# A minibinder against ZapA

## The starting design

The starting design is a 64-residue minibinder with three helices, modelled against the cell division protein ZapA from Alphaproteobacteria.

Target sequence: MPNVEIEIGGRTYEVACKQGEESYLQAAAKALNTEASALVSQIGRLPEARMLLMAGLMLADRTVSLQERVSAAEARLAELENIPAPKPERVEVPVIPRAVTDSLAELAARTEALAEQVDEKLRSEET

Starting binder sequence: SDPFSAPELVIILKFLMRQLKSSEPDIDLARFLLSLIEKEAEEMPPEEFRSILEQARREFAAEN

Predicted starting complex, target first:
């Protein structure tokens, strides 16, 4: 089983992979290292576990952003080709359970409440 | 359990904001991110958290 050397955030790892899959592994490592390199450039060297966690979160966030961009581009393409576009899922599509929407509203309200608590605490701590 | 630095918290806050505005949110991820932020906010001076929150809001607006 060949070993492939990859670099993530300035650290080197040796990973066993199936013969013939080395380029796939290297492409995946490059994607993760793009985020890890940006992280290290932005905030400096971190402990390994923290660097990997933050790089993973940054990659996950980019994935969600790219998915939204692909959906928008596909809708625009359908308009230009006079092909009926599927309805956007966020517009009255029963695919999104009500419990998910309610949970999102709750989390948004908690986030706003946290910000307000901090502002109120700062006002009461004047001087 | 090492505390997150201010730059790390800015990044985490931006991820939470993206989830809260997403058309396809990951609720478990959003809940996890918020719990991290709530824990850190309890353990730092309020003026420091306010600064972190404002920085995250500025960066999120610039990127979205």
């Amino acid at each position: 089983m060949p070993n492939v050397e990859i670099e993530i955030g300035g650290r080197t790892y040796e990973v066993a992979c199936k013969q013939g899959e080395e380029s796939y592994l290297q492409a995946a490592a490059k994607a993760l290292n793009t985020e890890a390199s940006a992280l290290v450039s932005q905030i400096g060297r971190l402990p390994e576990a923290r660097m990997l966690l933050m790089a993973g979160l940054m990659l996950a966030d980019r994935t969600v952003s790219l998915q939204e961009r692909v959906s928008a581009a596909e809708a625009r393409l359908a308009e230009l080709e006079n092909i009926p576009a599927p309805k956007p899922e966020r517009v009255e599509v029963p695919v999104i359970p009500r419990a998910v929407t309610d949970s999102l509203a709750e989390l948004a309200a908690r986030t706003e409440a946290l910000a307000e608590q901090v502002d109120e605490k700062l006002r009461s701590e004047e001087t | 359990s090492d505390p997150f630095s201010a730059p790390e918290l800015v990044i985490i806050l931006k991820f939470l904001m993206r989830q809260l505005k997403s058309s396809e949110p990951d609720i478990d991820l959003a809940r996890f991110l918020l719990s991290l932020i709530e824990k850190e906010a309890e353990e730092m001076p309020p003026e420091e958290f306010r600064s972190i929150l404002e920085q995250a809001r500025r960066e999120f607006a610039a990127e979205n």

The binder meets two helical stretches of ZapA. Its N-terminal loop and helix 1 lie mainly along the target's Ile43 to Asp61, while helices 2 and 3 follow the target's Val100 to Glu125. The contacts are mostly hydrophobic, with salt bridges to the target's Arg50, Asp61, Arg110 and Asp119.

Every structure here, like every gain, loss or lack of change in binding, is a computational estimate and not a measurement. Each variant is made from the current lead, the best design so far, and compared with it. Swaps are always in the binder.

## Helix 3 and the N-terminal loop

The first variant changes Arg50 to Lys in helix 3, where the arginine pairs with the target's Asp119 and rests against its Leu122. Predicted affinity is essentially unchanged, and the starting design stays the lead. Lysine keeps both contacts, and the binder's Glu47 now meets Leu122 too. Either long, positive side chain seems to serve.

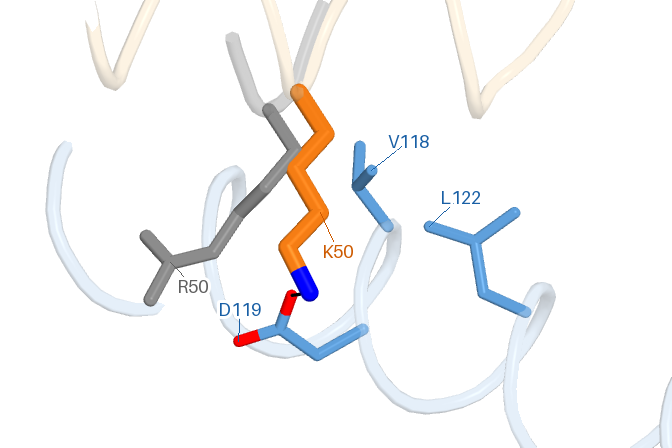
Arg50 to Lys beside the target's Val118, Asp119 and Leu122, with the old side chain gray, the new one orange and target residues blue. Each close-up shows one of several predicted models, with close polar atoms joined by dashes; the text follows the consensus of the predictions, so the two can differ.

Phe4 to Asp is combined with Ala30 to Tyr. Phe4, in the N-terminal loop, lies against the target's Arg50 and Leu53, while Ala30 in helix 2 only grazes its Leu107. The variant is predicted to bind worse and has no reliable placement. Replacing a hydrophobic ring with a charge could be costly, but the swaps cannot be separated.

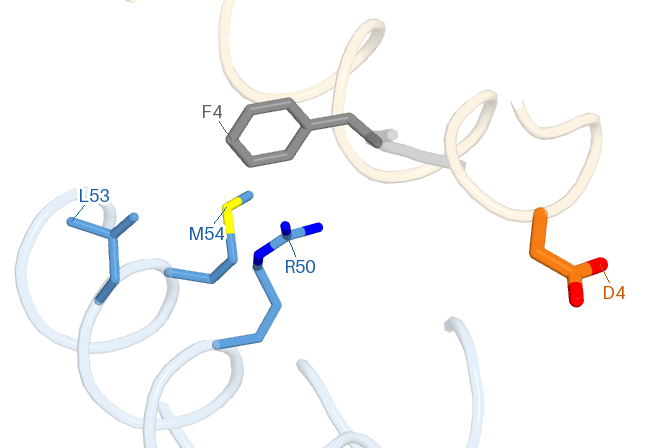
Phe4 to Asp, laid onto the earlier pose, with the target's Arg50, Leu53 and Met54.

Next is Glu47 to Arg, at a helix 3 position close to the target's similarly charged Glu125. The modelled interaction gets stronger, and this becomes the current lead. Arg47 leans on the target's Leu122, and the reversed charge probably relieves repulsion from this acidic end of ZapA.

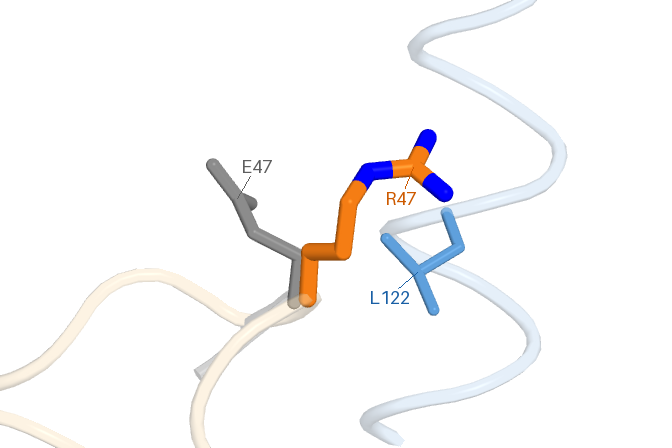
Glu47 to Arg with the target's Leu122.

## Helix 1 and the loop after it

Arg18 to Tyr replaces a helix 1 residue that lies against the target's Asp61 and forms a salt bridge with it. Predicted affinity decreases, and the complex cannot be modelled with confidence. Tyrosine has no positive charge to offer the aspartate, which is the likely cause.

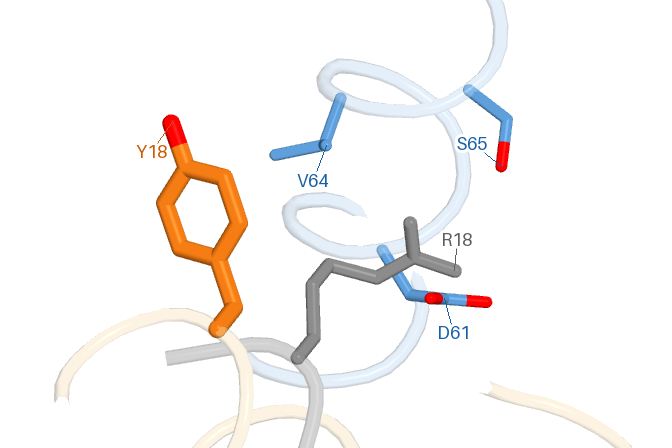
Arg18 to Tyr with the target's Asp61, Val64 and Ser65.

Leu20 to Ile comes with Ala30 to Lys. Leu20, in helix 1, sits against the target's Leu107, Ala108 and Thr111, and Ala30 brushes the same Leu107. The pair is predicted to bind worse, with an uncertain binding mode. Isoleucine's different branching or a charge on this hydrophobic surface could each be responsible.

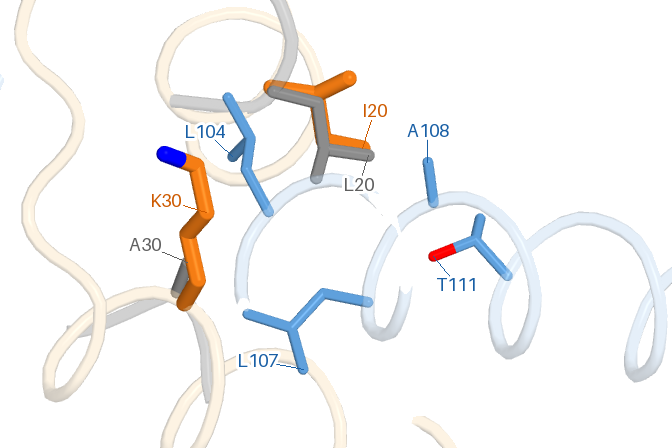
Leu20 to Ile and Ala30 to Lys, laid onto the earlier pose, with the target's Leu104, Leu107, Ala108 and Thr111.

Another variant joins Glu24 to Gln with Arg50 to Lys. Glu24, in the loop after helix 1, touches the target's Pro94, and the binder's Arg50 now contacts only Leu122. Predicted affinity increases, and both swaps enter the lead. Gln24 hydrogen bonds to the target's Ser71, while Lys50 pairs with Asp119 and covers Val118 and Leu122. Lys50 alone was neutral, which points toward Gln24, although that comparison predates Arg47.

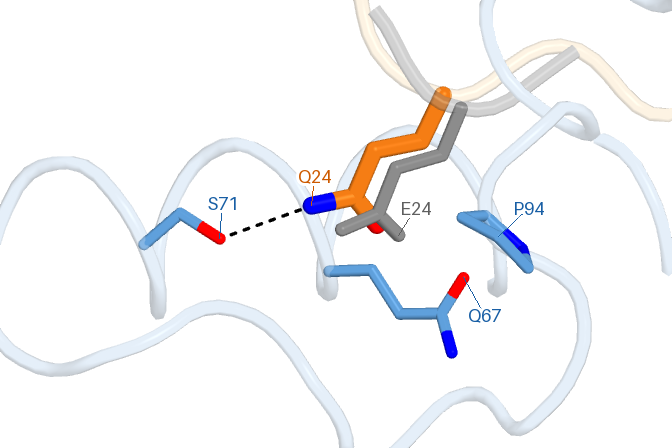
Glu24 to Gln with the target's Gln67, Ser71 and Pro94.

Leu20 to Tyr is paired with Ile37 to Ser. Leu20 still rests on the target's Leu107, Ala108 and Thr111, and Ile37 in helix 2 makes slight contact with its Leu114. The modelled interaction gets much weaker, and no dependable pose emerges. Both replacements of Leu20 have accompanied losses, so its shape may matter, but neither was tested alone.

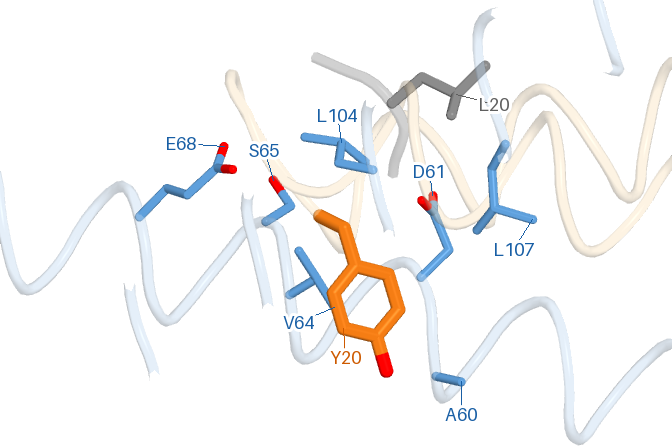
Leu20 to Tyr, laid onto the earlier pose, with target residues including Asp61, Val64, Leu104 and Leu107.

## Helix 2 and its neighbours

Ala30 to Ile and Glu38 to Tyr alter the light contact with the target's Leu107 and the salt bridge to its Arg110, respectively. This variant is predicted to bind worse. Ile30 reaches the target's Leu104, but Tyr38 only skims Arg110 and Thr111. The binder's Leu20 and Arg31 also leave Leu107, and its Ile27 leaves Ser103. Losing the charge pair may loosen helix 2.

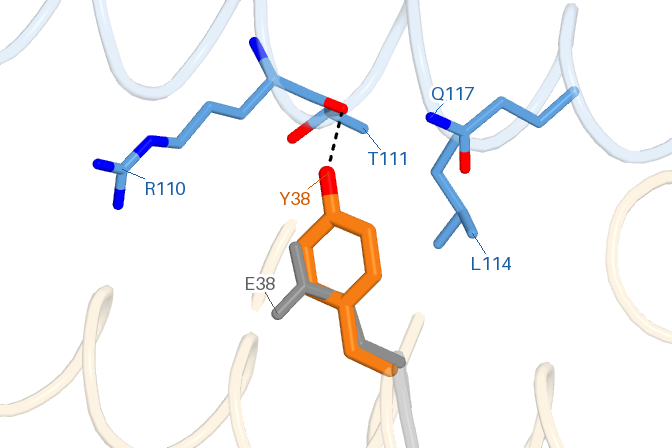
Glu38 to Tyr with the target's Arg110, Thr111, Leu114 and Gln117.

Pro25 to Glu is tried with Leu34 to Val. The loop residue Pro25 touches the target's Leu104, and Leu34 in helix 2 lies across its Leu107 and Arg110. Predicted affinity decreases sharply, and the binder's position becomes uncertain. Valine may be too short, or the loop may suffer from trading a rigid, nonpolar residue for an acid.

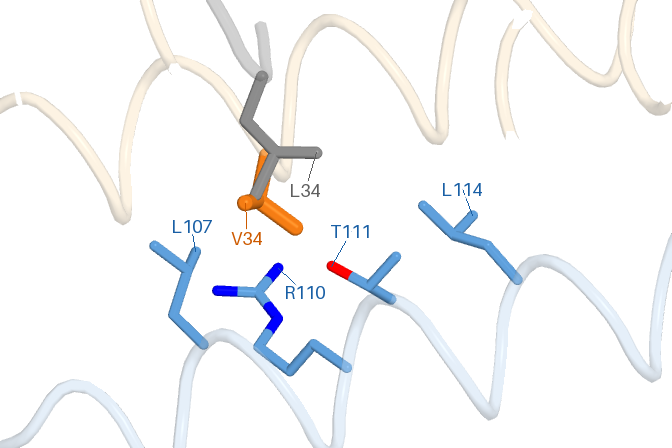
Leu34 to Val with the target's Leu107, Arg110, Thr111 and Leu114.

Ser23 to Arg accompanies Phe49 to Met. The loop backbone at Ser23 hydrogen bonds to the target's Glu68, and Phe49 in helix 3 covers its Leu114 and Val118. The modelled interaction gets stronger, and both swaps are carried forward. Arg23 keeps the backbone bond, while Met49 retains only Val118. The binder's Gln19 gains a hydrogen bond to Asp61, and its Ala41 loses Leu114. A positive charge near Glu68 might help, but the contacts do not clearly explain the gain.

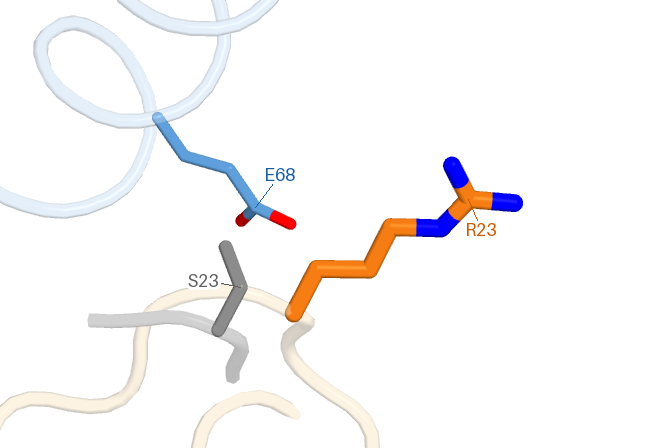
Ser23 to Arg with the target's Glu68.

Met17 to Phe, at a helix 1 position with no consistent target contact, comes with Leu33 to Ala, where helix 2 meets the target's Leu57. The variant is predicted to bind better and becomes the current lead. Phe17 just reaches the target's Thr111, and Ala33 makes no lasting contact, but the binder's Leu29 takes over at Leu57. In helix 1, Ile11 moves from the target's Ile43 to Met58, Phe15 moves from Met58 to Ala60, and Gln19 loses its hydrogen bond. The benefit may come from this resettling.

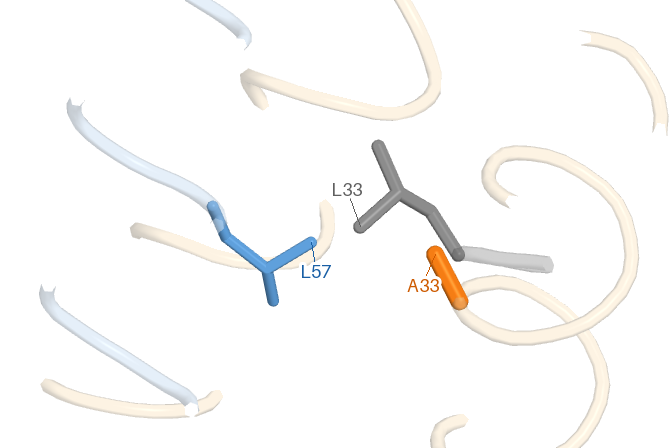
Leu33 to Ala with the target's Leu57.

## The N-terminal loop and the central contacts

Phe4 to Gly removes the ring lying on the target's Arg50, Leu53 and Met54. Predicted affinity decreases by a large margin. Glycine holds no stable contact, and the binder's Phe15 also loses the target's Ala60. This isolated swap suggests that the ring anchors the loop, although glycine's flexibility may add to the cost.

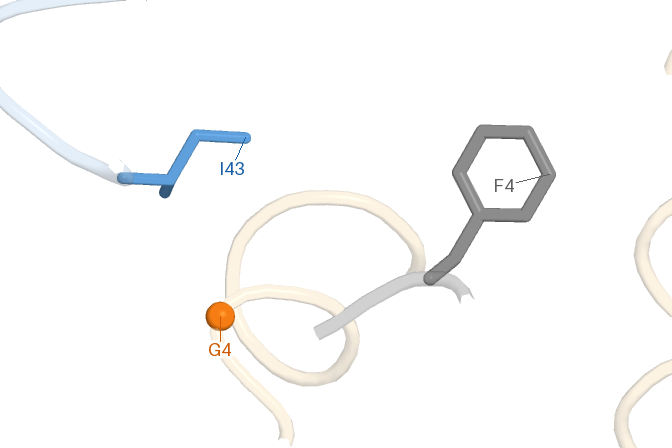
Phe4 to Gly, with the old binder laid onto the new pose and the target's Ile43 drawn.

Leu16 to Ile in helix 1 is combined with Ala30 to Asn. The old residues lightly touch the target's Thr111 and Leu107, respectively. The modelled interaction gets weaker. Ile16 still grazes Thr111 and Asn30 makes fuller contact with Leu107, so lost contacts do not explain it. An amide may be a poor partner for leucine, and both newcomers favor helices less than the residues they replace.

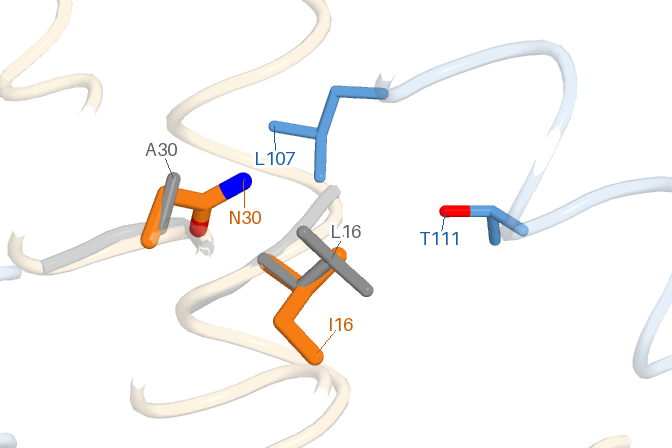
Ala30 to Asn and Leu16 to Ile with the target's Leu107 and Thr111.

Glu42 to Asp shortens a helix 2 residue that has no regular contact with ZapA. Predicted binding stays about the same, and the lead is unchanged. Asp42 also stays clear of the target, though the binder's Glu38 and Ala41 now meet Leu114. The length of this acid seems to matter little.

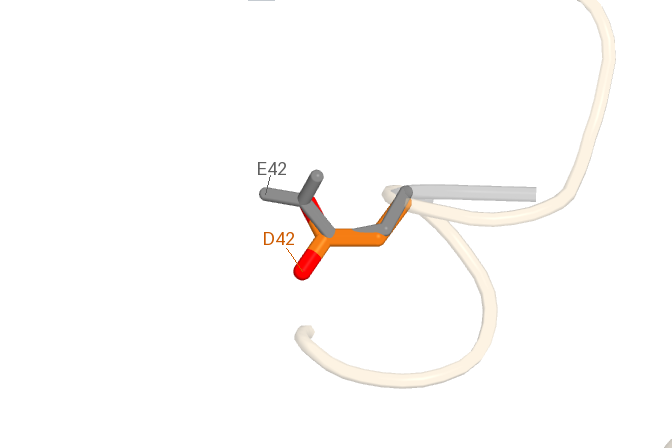
Glu42 to Asp, with no target residue close enough to be drawn.

One variant combines Gln19 to Met, Arg23 to Lys and Ala30 to Trp. All three old residues make only glancing contacts: Gln19 with the target's Val64 and Leu104, Arg23 with Ile96, and Ala30 with Leu107. Predicted affinity increases, and all three swaps join the lead. Met19 settles on Val64, Lys23 brushes Glu68, and Trp30 spreads over Leu104, Leu107 and Ala108 while hydrogen bonding to Thr111.

Nearby, the binder's Leu20 shifts from Leu107 to Glu112, Arg31 bonds to Ser103, Leu34 reaches Leu114, and Pro25 loses Val100. Tryptophan's broad ring and NH group plausibly suit this patch, but its share of the gain is unknown. Size alone may not suffice, since the Tyr30 variant lost ground, albeit with Phe4 replaced too.

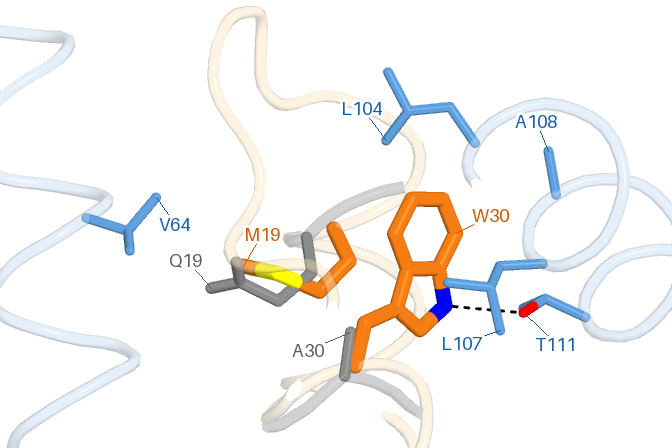
Ala30 to Trp and Gln19 to Met with the target's Val64, Leu104, Leu107, Ala108 and Thr111.

## Salt bridges and the interface edges

Glu8 to Lys is paired with Leu34 to Val. Glu8 in helix 1 forms a salt bridge with the target's Arg50 and touches Ile43 and Met54, while Leu34 spans Leu107, Arg110 and Leu114. The variant is predicted to bind far worse, with no trustworthy pose. Lysine would probably repel Arg50, but Val34 has now appeared in two large losses, so either could be responsible.

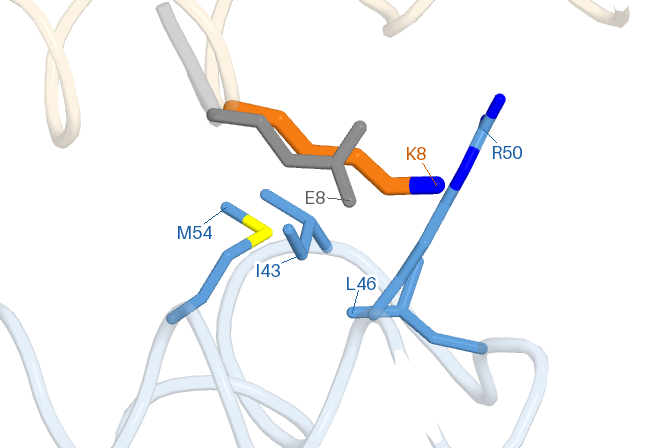
Glu8 to Lys with the target's Ile43, Leu46, Arg50 and Met54.

Pro46 to Leu changes the start of helix 3, which sits against the target's Lys121, Leu122 and Glu125. The modelled interaction gets weaker. Leucine keeps Lys121 and Leu122 but misses Glu125. The binder's Ala41 also loses a backbone hydrogen bond to Lys121, and its Leu53 leaves Leu114. Proline's rigidity may help position the neighbouring helices.

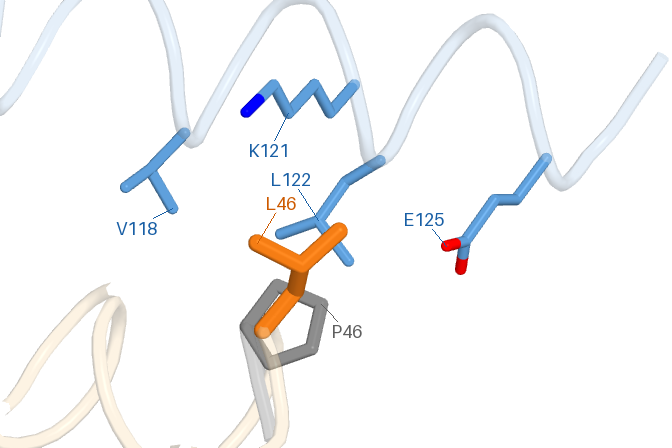
Pro46 to Leu with the target's Val118, Lys121, Leu122 and Glu125.

Glu38 to Met replaces the helix 2 partner of the target's Arg110 with an uncharged chain. Predicted affinity decreases steeply. Methionine only skims Arg110, Leu114 and Gln117, and the binder's Ile27 and Arg31 both lose the target's Ser103, although Arg31 also moves away from the like charge of Arg110. Together with the Tyr38 variant, this suggests the salt bridge helps seat helix 2.

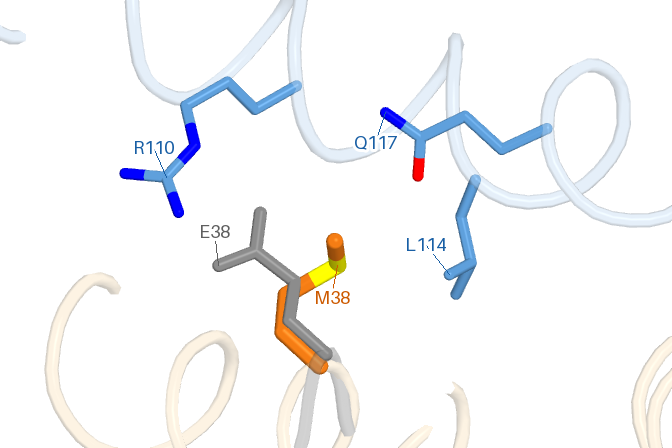
Glu38 to Met with the target's Arg110, Leu114 and Gln117.

Phe4 to Trp, Leu16 to Thr and Glu42 to Tyr are made together. Phe4 covers the target's Arg50, Leu53 and Met54, Leu16 grazes Thr111 and Leu114, and the backbone of Glu42 now bonds to Lys121. The result is predicted to bind much worse. Trp4 and Tyr42 preserve the old contacts, and Thr16 still brushes Thr111. The binder's Phe17 and Leu34 gain contact with Thr111, while its Glu8 loses Ile43. These small shifts do not account for so large a drop.

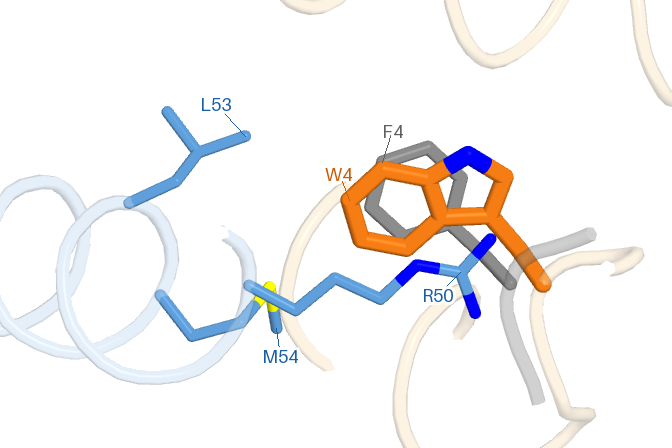
Phe4 to Trp with the target's Arg50, Leu53 and Met54.

## What ZapA wants from a binder

The best design overall is the lead that introduced Trp30. It is predicted to bind far better than the start, with a confidently modelled interface. It carries Met17 to Phe, Gln19 to Met, Ser23 to Lys, Glu24 to Gln, Ala30 to Trp, Leu33 to Ala, Glu47 to Arg, Phe49 to Met and Arg50 to Lys.

Final binder sequence: SDPFSAPELVIILKFLFRMLKSKQPDIDLWRFALSLIEKEAEEMPPREMKSILEQARREFAAEN

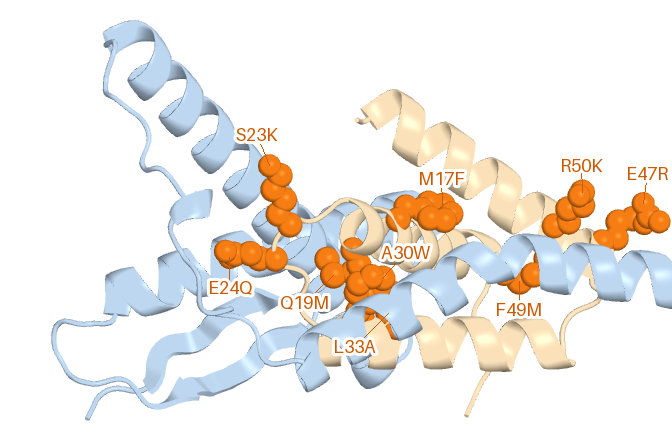
The whole final complex, with the target pale blue, the binder pale orange and side chains that differ from the start as orange spheres.

The predictions favor hydrophobic coverage of both target stretches. On the first, the binder's Phe4 covers the target's Arg50, Leu53 and Met54, followed by Ile11, Phe15 and Met19 along the surface toward Val64. On the second, the binder's Leu20, Trp30 and Leu34 cover the target from Leu104 to Leu114, and Pro46 fits against Lys121 and Leu122.

They also favor complementary charges: acids at binder positions 8 and 38 for the target's Arg50 and Arg110, arginine at 18 for Asp61, and a long basic residue at 50 for Asp119. Arginine at 47 suits the acidic end of the site and pairs with the target's Glu126 in the final model.

Single swaps give the clearest predicted warnings: avoid stripping the ring from position 4, neutralizing 18 or 38, replacing Pro46 with leucine, or leaving glutamate at 47. Replacing Leu16, Leu20 or Leu34 and reversing the charge of Glu8 also look unfavorable, though that evidence comes only from combined swaps.